Researcher: A tyrosine sits among the charged side chains of a helix in our target, an MTH1187 family thiamine-binding protein from the DPANN group. Where does a nanobody meet it?

Target sequence: MLAQVSIFPTDKGASVSEYVVDAIRYIRSECRHRGMGCEVTSMATLIEGGMDDVYGVVIGAHRILRARSDRVYLVMTIDDRKDRQDSITRKKARIEELLLKG

Starting nanobody: QVQLQESGGGLVQAGGSLRLSCAASERISSFRFMGWFRQGPGKEREFAAAILIDEGLTYYADSVKGRFTISRDNDKNTVYLQMNSLKPDDTAVYYCAALRPKLFYDLLKPSDYDYWGQGTQVTVSS

Backbone model:
């Protein structure tokens, strides 16, 4: 299961970055501990692993922010394909391959 | 059988500081998190702070952030809570807790922690 995750509090104004960094650090740490794929981009964090692990990591990040905020915004996009792994790496490699042909 | 032993509680004036310690009977590297919860009079046990043992990342409740600092010493199998700028509302029994790796857990939920100390009383006078 591949997920793209963007999560932040909506009640922190200019201080929002500190909270976002804490959530990203949590996500990266959980992915490393669970043996999941993880890539931080300028707009989101991409994670890959088993369904329960992906949801477990995202729920944990959400709860960390809710402990310090009255309102959290979460956008999660999921691509769940049977028998697929390394989708982060393969999607990048496939895109690079197609760009070279064009 | 894991034992957690808190120390360092007591009576302090508002604006003062205390440092709590939690010694574990086994290597703390076997835990995913260790943390501190507190229970004020007539209230439920609430999250205060936690530390990710292997990476040292820290998490705080908003009510204590900037005033409390959680840290660990792996060699001493001990976690600390430095409490500064204490307020009367910080009066509570403070409990050390430890959480082993598992598939689903809520860092803030007391029932998801596997081991607990007996608690140490912190009283902040005005």
């Amino acid at each position: 299961m591949l997920a793209q995750v963007s999560i932040f509090p909506t009640d922190k104004g200019a201080s929002v970055s500190e909270y976002v960094v804490d959530a990203i650090r949590y996500i990266r740490s959980e992915c490393r501990h669970r043996g999941m794929g993880c890539e931080v981009t300028s707009m989101a964090t991409l994670i890959e692993g088993g369904m329960d692990d992906v949801y477990g990591v995202v729920i944990g990040a959400h709860r960390i922010l809710r402990a310090r905020s009255d309102r959290v915004y979460l956008v999660m996009t999921i691509d769940d394909r049977k028998d697929r792994q390394d989708s982060i790496t393969r999607k990048k490699a496939r895109i690079e391959e197609l760009l070279l042909k064009g | 059988q894991v034992q957690l032993q808190e120390s360092g509680g007591g009576l302090v004036q508002a604006g003062g500081s205390l440092r709590l310690s939690c010694a574990a009977s086994e290597r703390i590297s076997s835990f995913r998190f260790m943390g501190w919860f507190r229970q004020g009079p007539g209230k439920e046990r609430e999250f205060a702070a936690a530390i990710l043992i292997d990476e040292g990342l820290t998490y705080y409740a908003d009510s204590v952030k900037g005033r409390f600092t959680i840290s660990r010493d792996n060699d001493k199998n001990t976690v600390y809570l430095q409490m500064n700028s204490l307020k009367p509302d910080d009066t509570a029994v403070y409990y050390c807790a430890a959480l082993r790796p598992k598939l689903f857990y809520d860092l803030l939920k007391p029932s998801d922690y596997d081991y607990w100390g007996q608690g140490t009383q912190v009283t902040v006078s005005s």

Modeller: That tyrosine is Y26, numbering each chain sequentially rather than by an antibody scheme. It and nearby I64 offer a nonpolar surface to the nanobody's Y59, while target E30, R32 and R63 offer charges. Every structure here, and every verdict on binding, is computed rather than measured.

Researcher: The first step makes L103Y and D106Y, both in the nanobody's CDR3. What happens?

Modeller: The pair is expected to reduce affinity. Originally, L103 lies against target D52 and D53, with a backbone hydrogen bond to R34, and D106 forms a salt bridge with target R63. The variant cannot be placed reliably, so added bulk and lost charge are only possible causes.

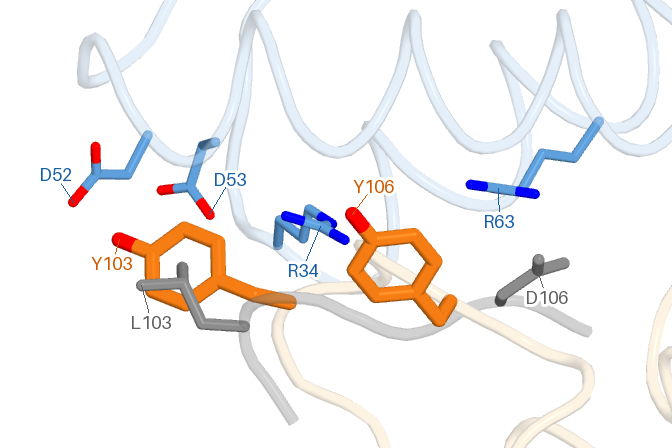
L103Y and D106Y near target R34, D52, D53 and R63, with old side chains gray, new ones orange and target residues blue. Each close-up shows one of several predicted models, with close polar atoms joined by dashes; only those that persist from model to model count as bonds in the text.

Researcher: What about P101Y and F104Y, also in CDR3?

Modeller: Predicted affinity stays about the same, so the starting design remains the current lead. P101 rests on target H33, whereas Y101 meets R34 and hydrogen-bonds to D53. Y104 keeps the phenylalanine's contacts with target D52 and G56, adding I59 and hydrogen bonds to D52. New hydrogen bonds need not pay, since polar groups give up water to form them.

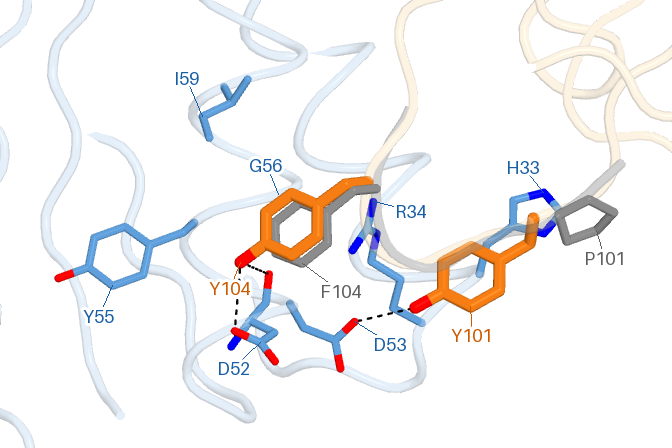
F104Y and P101Y beside target H33, R34, D52, D53, G56 and I59.

Researcher: How does R32T in CDR1 fare alongside F104V?

Modeller: It underperforms in silico. The nanobody's R32 hydrogen-bonds to target S29, pairs with E30 and leans on H33. Threonine lacks that reach and charge, while valine removes the ring beside target D52 and G56. Either could matter, and no dependable model of the complex emerges.

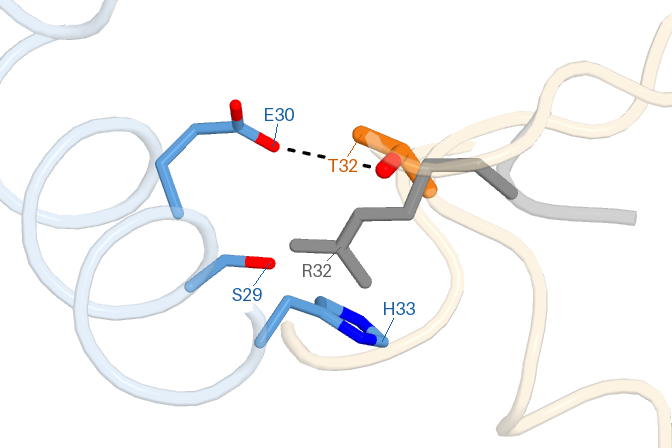
R32T with target S29, E30 and H33.

Researcher: Suppose P101Y is combined with L52V in CDR2.

Modeller: That is expected to enhance affinity greatly, and both changes enter the current lead. Y101 now spans target H33 and R34 and hydrogen-bonds to D53, a broader fit than proline offers. V52, like the leucine, only grazes target S29. Elsewhere, F104 gains contact with target I59, and L107 with Y26. The tyrosine looks useful, but its earlier pairing was neutral, so it cannot take sole credit.

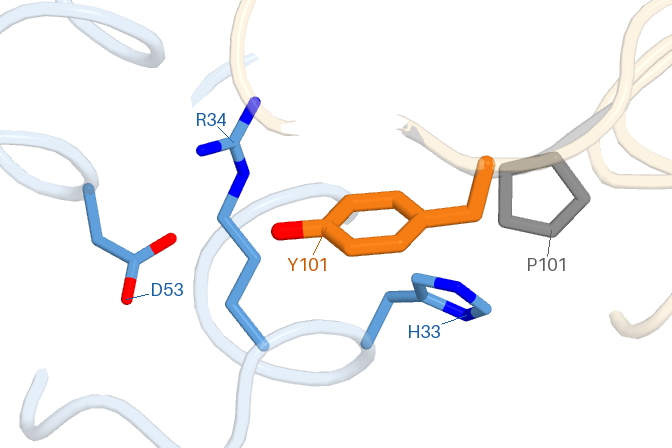
P101Y with target H33, R34 and D53.

Researcher: From there, what do D106H and L107M do in CDR3?

Modeller: Affinity is predicted to fall. Histidine lies against target R63 as aspartate does, though without a negative charge to complement it. L107 touches both Y26 and I64 on the target, but methionine keeps only I64. Branched leucine may fill that space better.

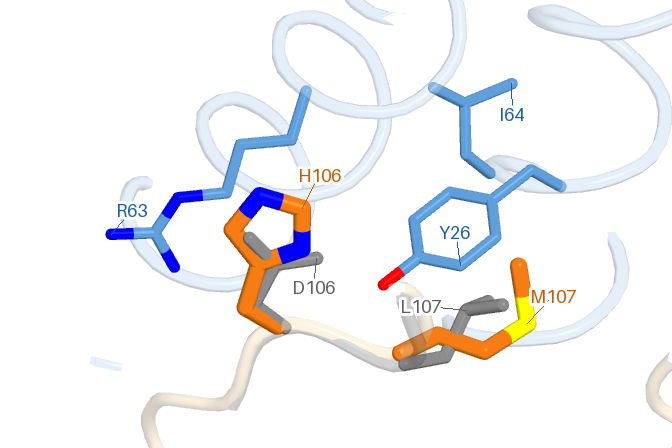
L107M and D106H near target Y26, R63 and I64.

Researcher: And D106Q with L108F?

Modeller: This design also underperforms the current lead in silico. Q106 stays against target R63, and F108 extends beyond leucine's contact with A67 to I64 and R68. However, the nanobody's Y105 loses a backbone hydrogen bond to R63, and L107 leaves Y26. The larger ring may win its contacts at its neighbours' expense.

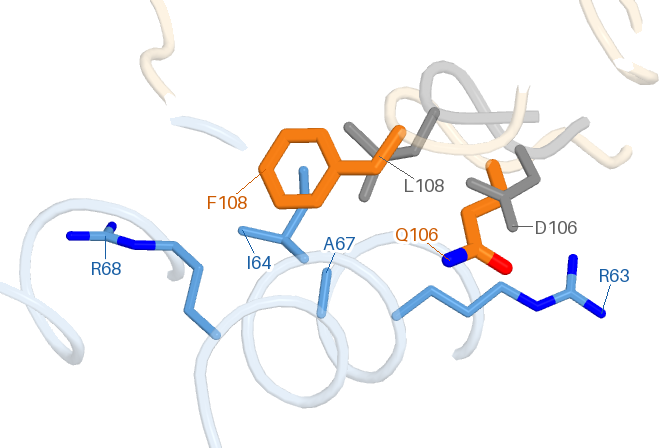
L108F and D106Q beside target R63, I64, A67 and R68.

Researcher: What comes of V52I in CDR2 with K102N in CDR3?

Modeller: A large reduction in affinity is expected. Old and new side chains alike merely brush the target, position 52 at S29 and position 102 at R34. The nanobody even gains a salt bridge from D62 to target K12, and a contact from Y105 to E30. The contacts do not explain this result.

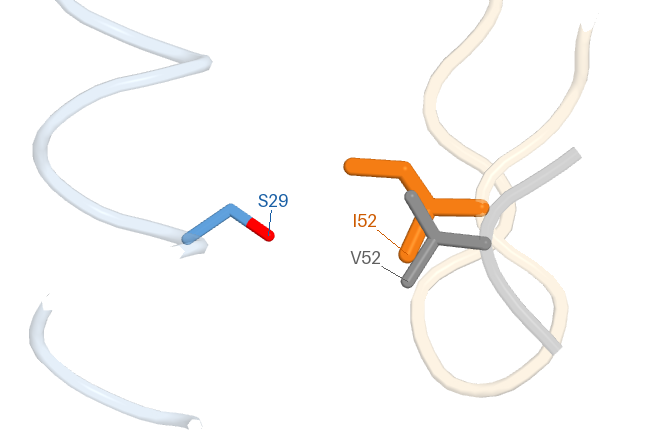
V52I next to target S29.

Researcher: Take F33Y in CDR1 together with L107S.

Modeller: In silico, that underperforms badly. In the current lead, the nanobody's F33 hardly reaches target E30, while L107 covers Y26 and I64. Small, polar serine could leave that hydrophobic patch bare, but the variant's placement is uncertain and the new tyrosine could contribute too.

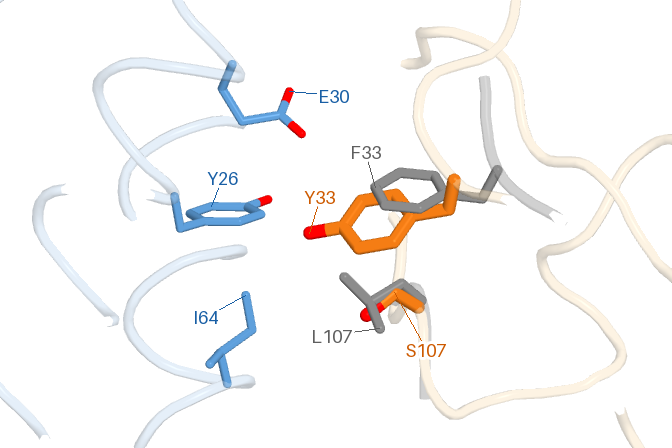
L107S and F33Y near target Y26, E30 and I64.

Researcher: How about L99V with F104Y, both in CDR3?

Modeller: Together they are expected to enhance affinity greatly, and both join the current lead. Neither residue at position 99 touches the target steadily. F104 meets target D52, Y55, G56 and I59, while Y104 keeps only G56 and I59.

Other contacts shift too. The nanobody's D62 gains a hydrogen bond to Y19, and L108 replaces it in close packing against R68. Y105 trades its hydrogen bond with E30 for packing, and L107 leaves Y26. The loop may settle differently, but the contacts do not single out either change.

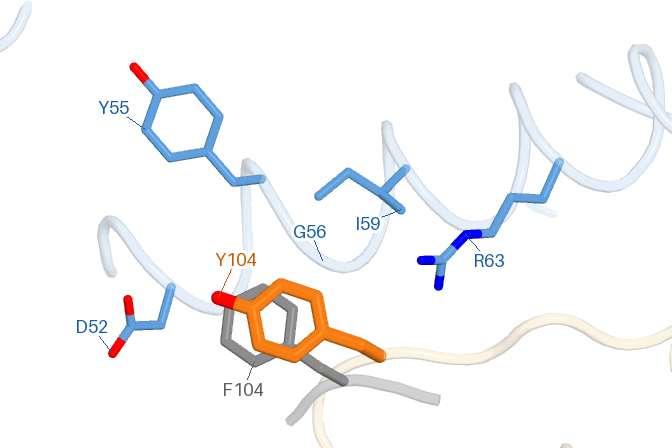
F104Y with target D52, Y55, G56, I59 and R63.

Researcher: What is the verdict on R32I with D106W?

Modeller: Predicted affinity drops sharply. The nanobody's R32 and D106 form salt bridges with target E30 and R63 respectively, and hydrophobic replacements can supply neither. That is a plausible cause, though the model finds no convincing arrangement for the variant.

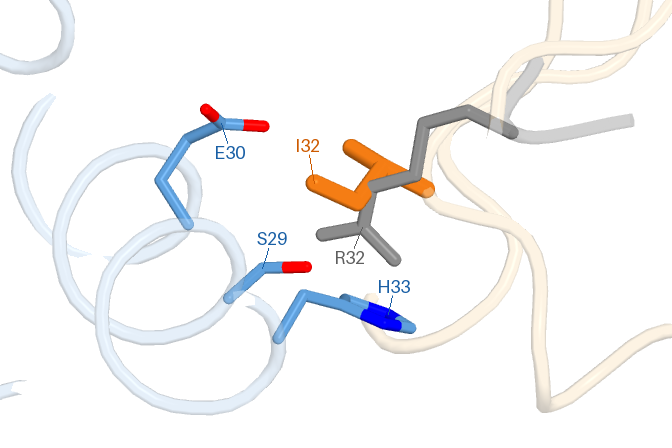
R32I beside target S29, E30 and H33.

Researcher: And L57T in CDR2 with L108I in CDR3?

Modeller: They underperform by a wide margin in silico. L57 rests along target R25, and L108 against I64, A67 and R68. Leucine suits the nonpolar stems of arginines, and both replacements branch closer to the backbone, which might spoil the fit. With no trustworthy pose, that remains an inference.

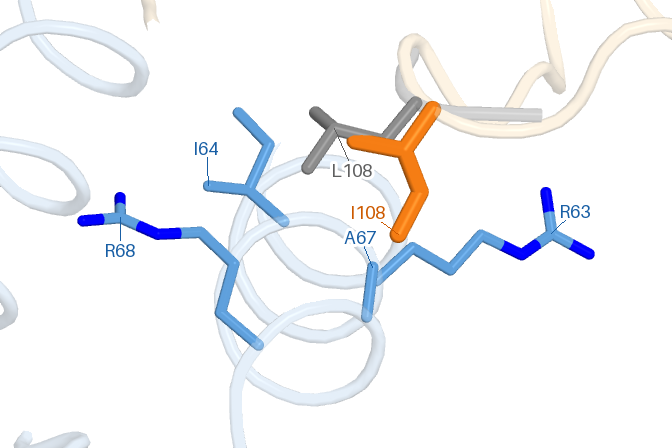
L108I near target R63, I64, A67 and R68, with the variant laid onto the earlier design's pose.

Researcher: What if the nanobody takes R32K and D106N?

Modeller: Affinity is expected to decrease greatly, and the binding geometry is unresolved. Lysine keeps the charge for target E30 but lacks arginine's broad guanidinium group, which can share hydrogen bonds with S29. Asparagine keeps aspartate's shape but cannot form its salt bridge with target R63. Either difference could be responsible.

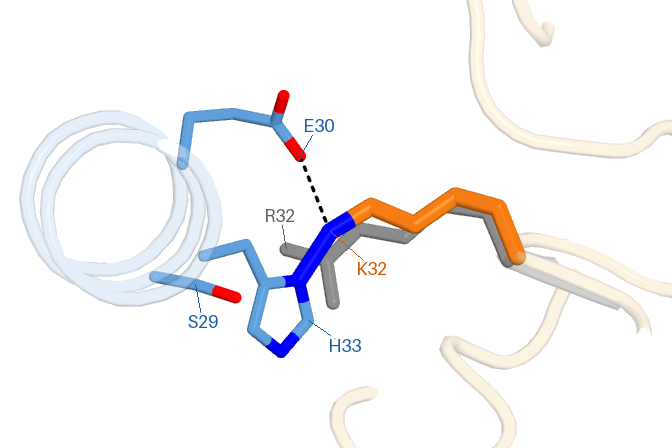
R32K with target S29, E30 and H33.

Researcher: How does E55Y in CDR2 do with D106Q?

Modeller: It falls far behind the current lead in silico. The nanobody's E55 hydrogen-bonds to target S29 and pairs with target R32. These changes remove the negative charges facing that arginine and R63, which may explain the loss, although the variant's contacts cannot be established.

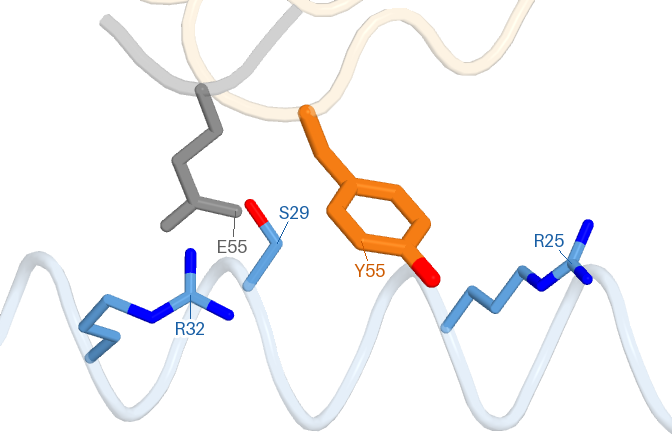
E55Y near target R25, S29 and R32.

Researcher: Consider F33H and E55Q in the nanobody.

Modeller: A steep loss of affinity is predicted. Histidine, like phenylalanine, only skims target Y26 and E30. Q55 still hydrogen-bonds to target S29, even adding its backbone, but loses the salt bridge with target R32. The nanobody's D54 gains a hydrogen bond to target H33, while D62 loses its bond to Y19 and K65 its salt bridge with D22. Charge at position 55 may matter, though it is not isolated here.

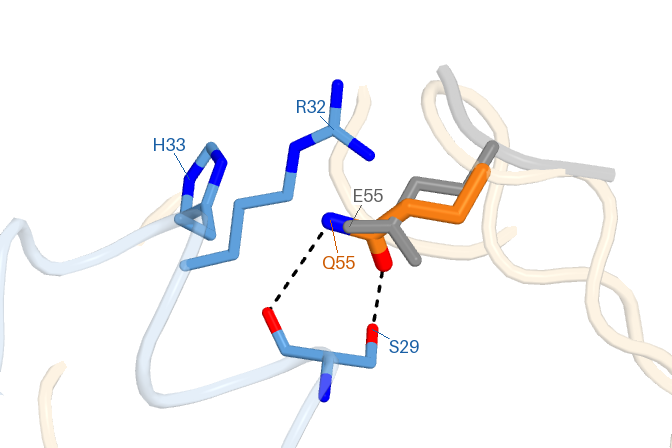
E55Q beside target S29, R32 and H33.

Researcher: What follows from Y59G in CDR2 and Y104L in CDR3?

Modeller: The combination is expected to reduce affinity severely. Y59 lies against target Y26 and I64 and hydrogen-bonds to the Y26 backbone, and glycine has no side chain for either job. Leucine also replaces the ring over target G56 and I59. No pose is credible enough to show which loss counts.

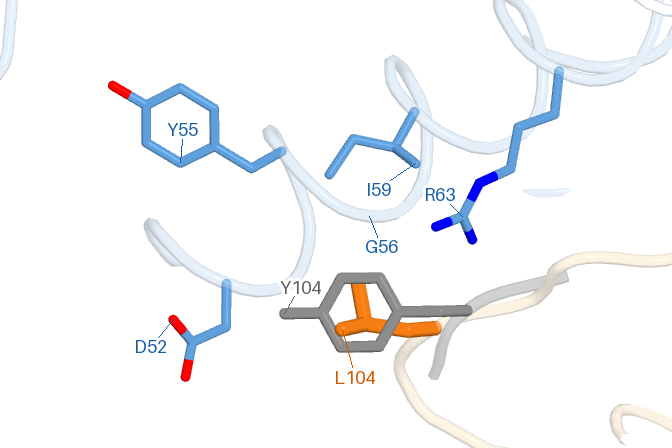
Y104L with target D52, Y55, G56, I59 and R63.

Researcher: And D54G in CDR2 with Y104V?

Modeller: Predicted affinity is essentially unchanged, so the current lead stays. D54 scarcely touches target H33, and glycine makes no lasting contact. V104 keeps target I59 but loses G56. Meanwhile, L103 gains target D53, and D106 loses its salt bridge with R63. Neither that bridge nor a ring at 104 appears indispensable here, which points tentatively toward R32T and Y59G in the earlier losses.

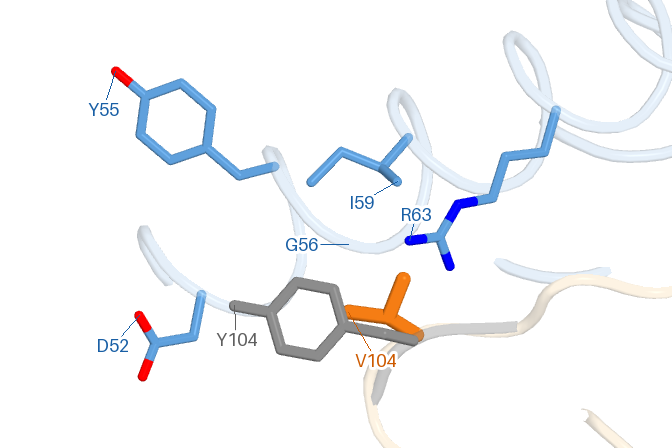
Y104V with target D52, Y55, G56, I59 and R63.

Researcher: Which design comes out best overall?

Modeller: The one carrying L52V, L99V, P101Y and F104Y. It far outperforms the start in silico, with a confidently modelled interface.

Final nanobody: QVQLQESGGGLVQAGGSLRLSCAASERISSFRFMGWFRQGPGKEREFAAAIVIDEGLTYYADSVKGRFTISRDNDKNTVYLQMNSLKPDDTAVYYCAAVRYKLYYDLLKPSDYDYWGQGTQVTVSS

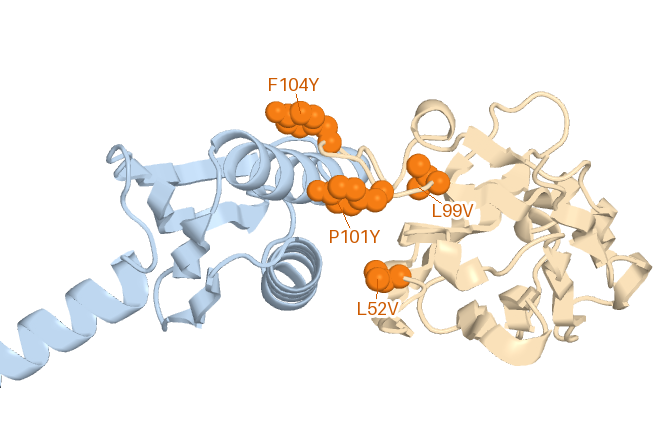
The whole final complex, with the target pale blue, the nanobody pale orange and side chains that differ from the start as orange spheres.

Researcher: What does this target want from a binder?

Modeller: The predictions favor a nonpolar centre bordered by matched charges, though paired changes leave individual roles uncertain. The nanobody's aromatic Y59 covers target Y26 and I64, with leucines at 107 and 108 along I64, A67 and R68, and another at 57 against R25. Tyrosine at 101 suits target H33 and R34, beside L103's backbone bond to R34. Position 104 favors a side chain that reaches target I59, with tyrosine in the best design and valine tolerated in one pairing.

Around that centre, the predictions favor the nanobody's R32 facing target S29 and E30, E55 facing target R32, and D106 facing R63. Framework D62 and K65 add salt bridges, the former to target R68 and the latter to E18 and D22. They also favor valines at 52 and 99, for reasons the contacts leave open. They argue against neutralizing the paired charges, stripping away Y59, reshaping the leucines at 57, 107 and 108, or assuming that a similar side chain or an extra contact will help.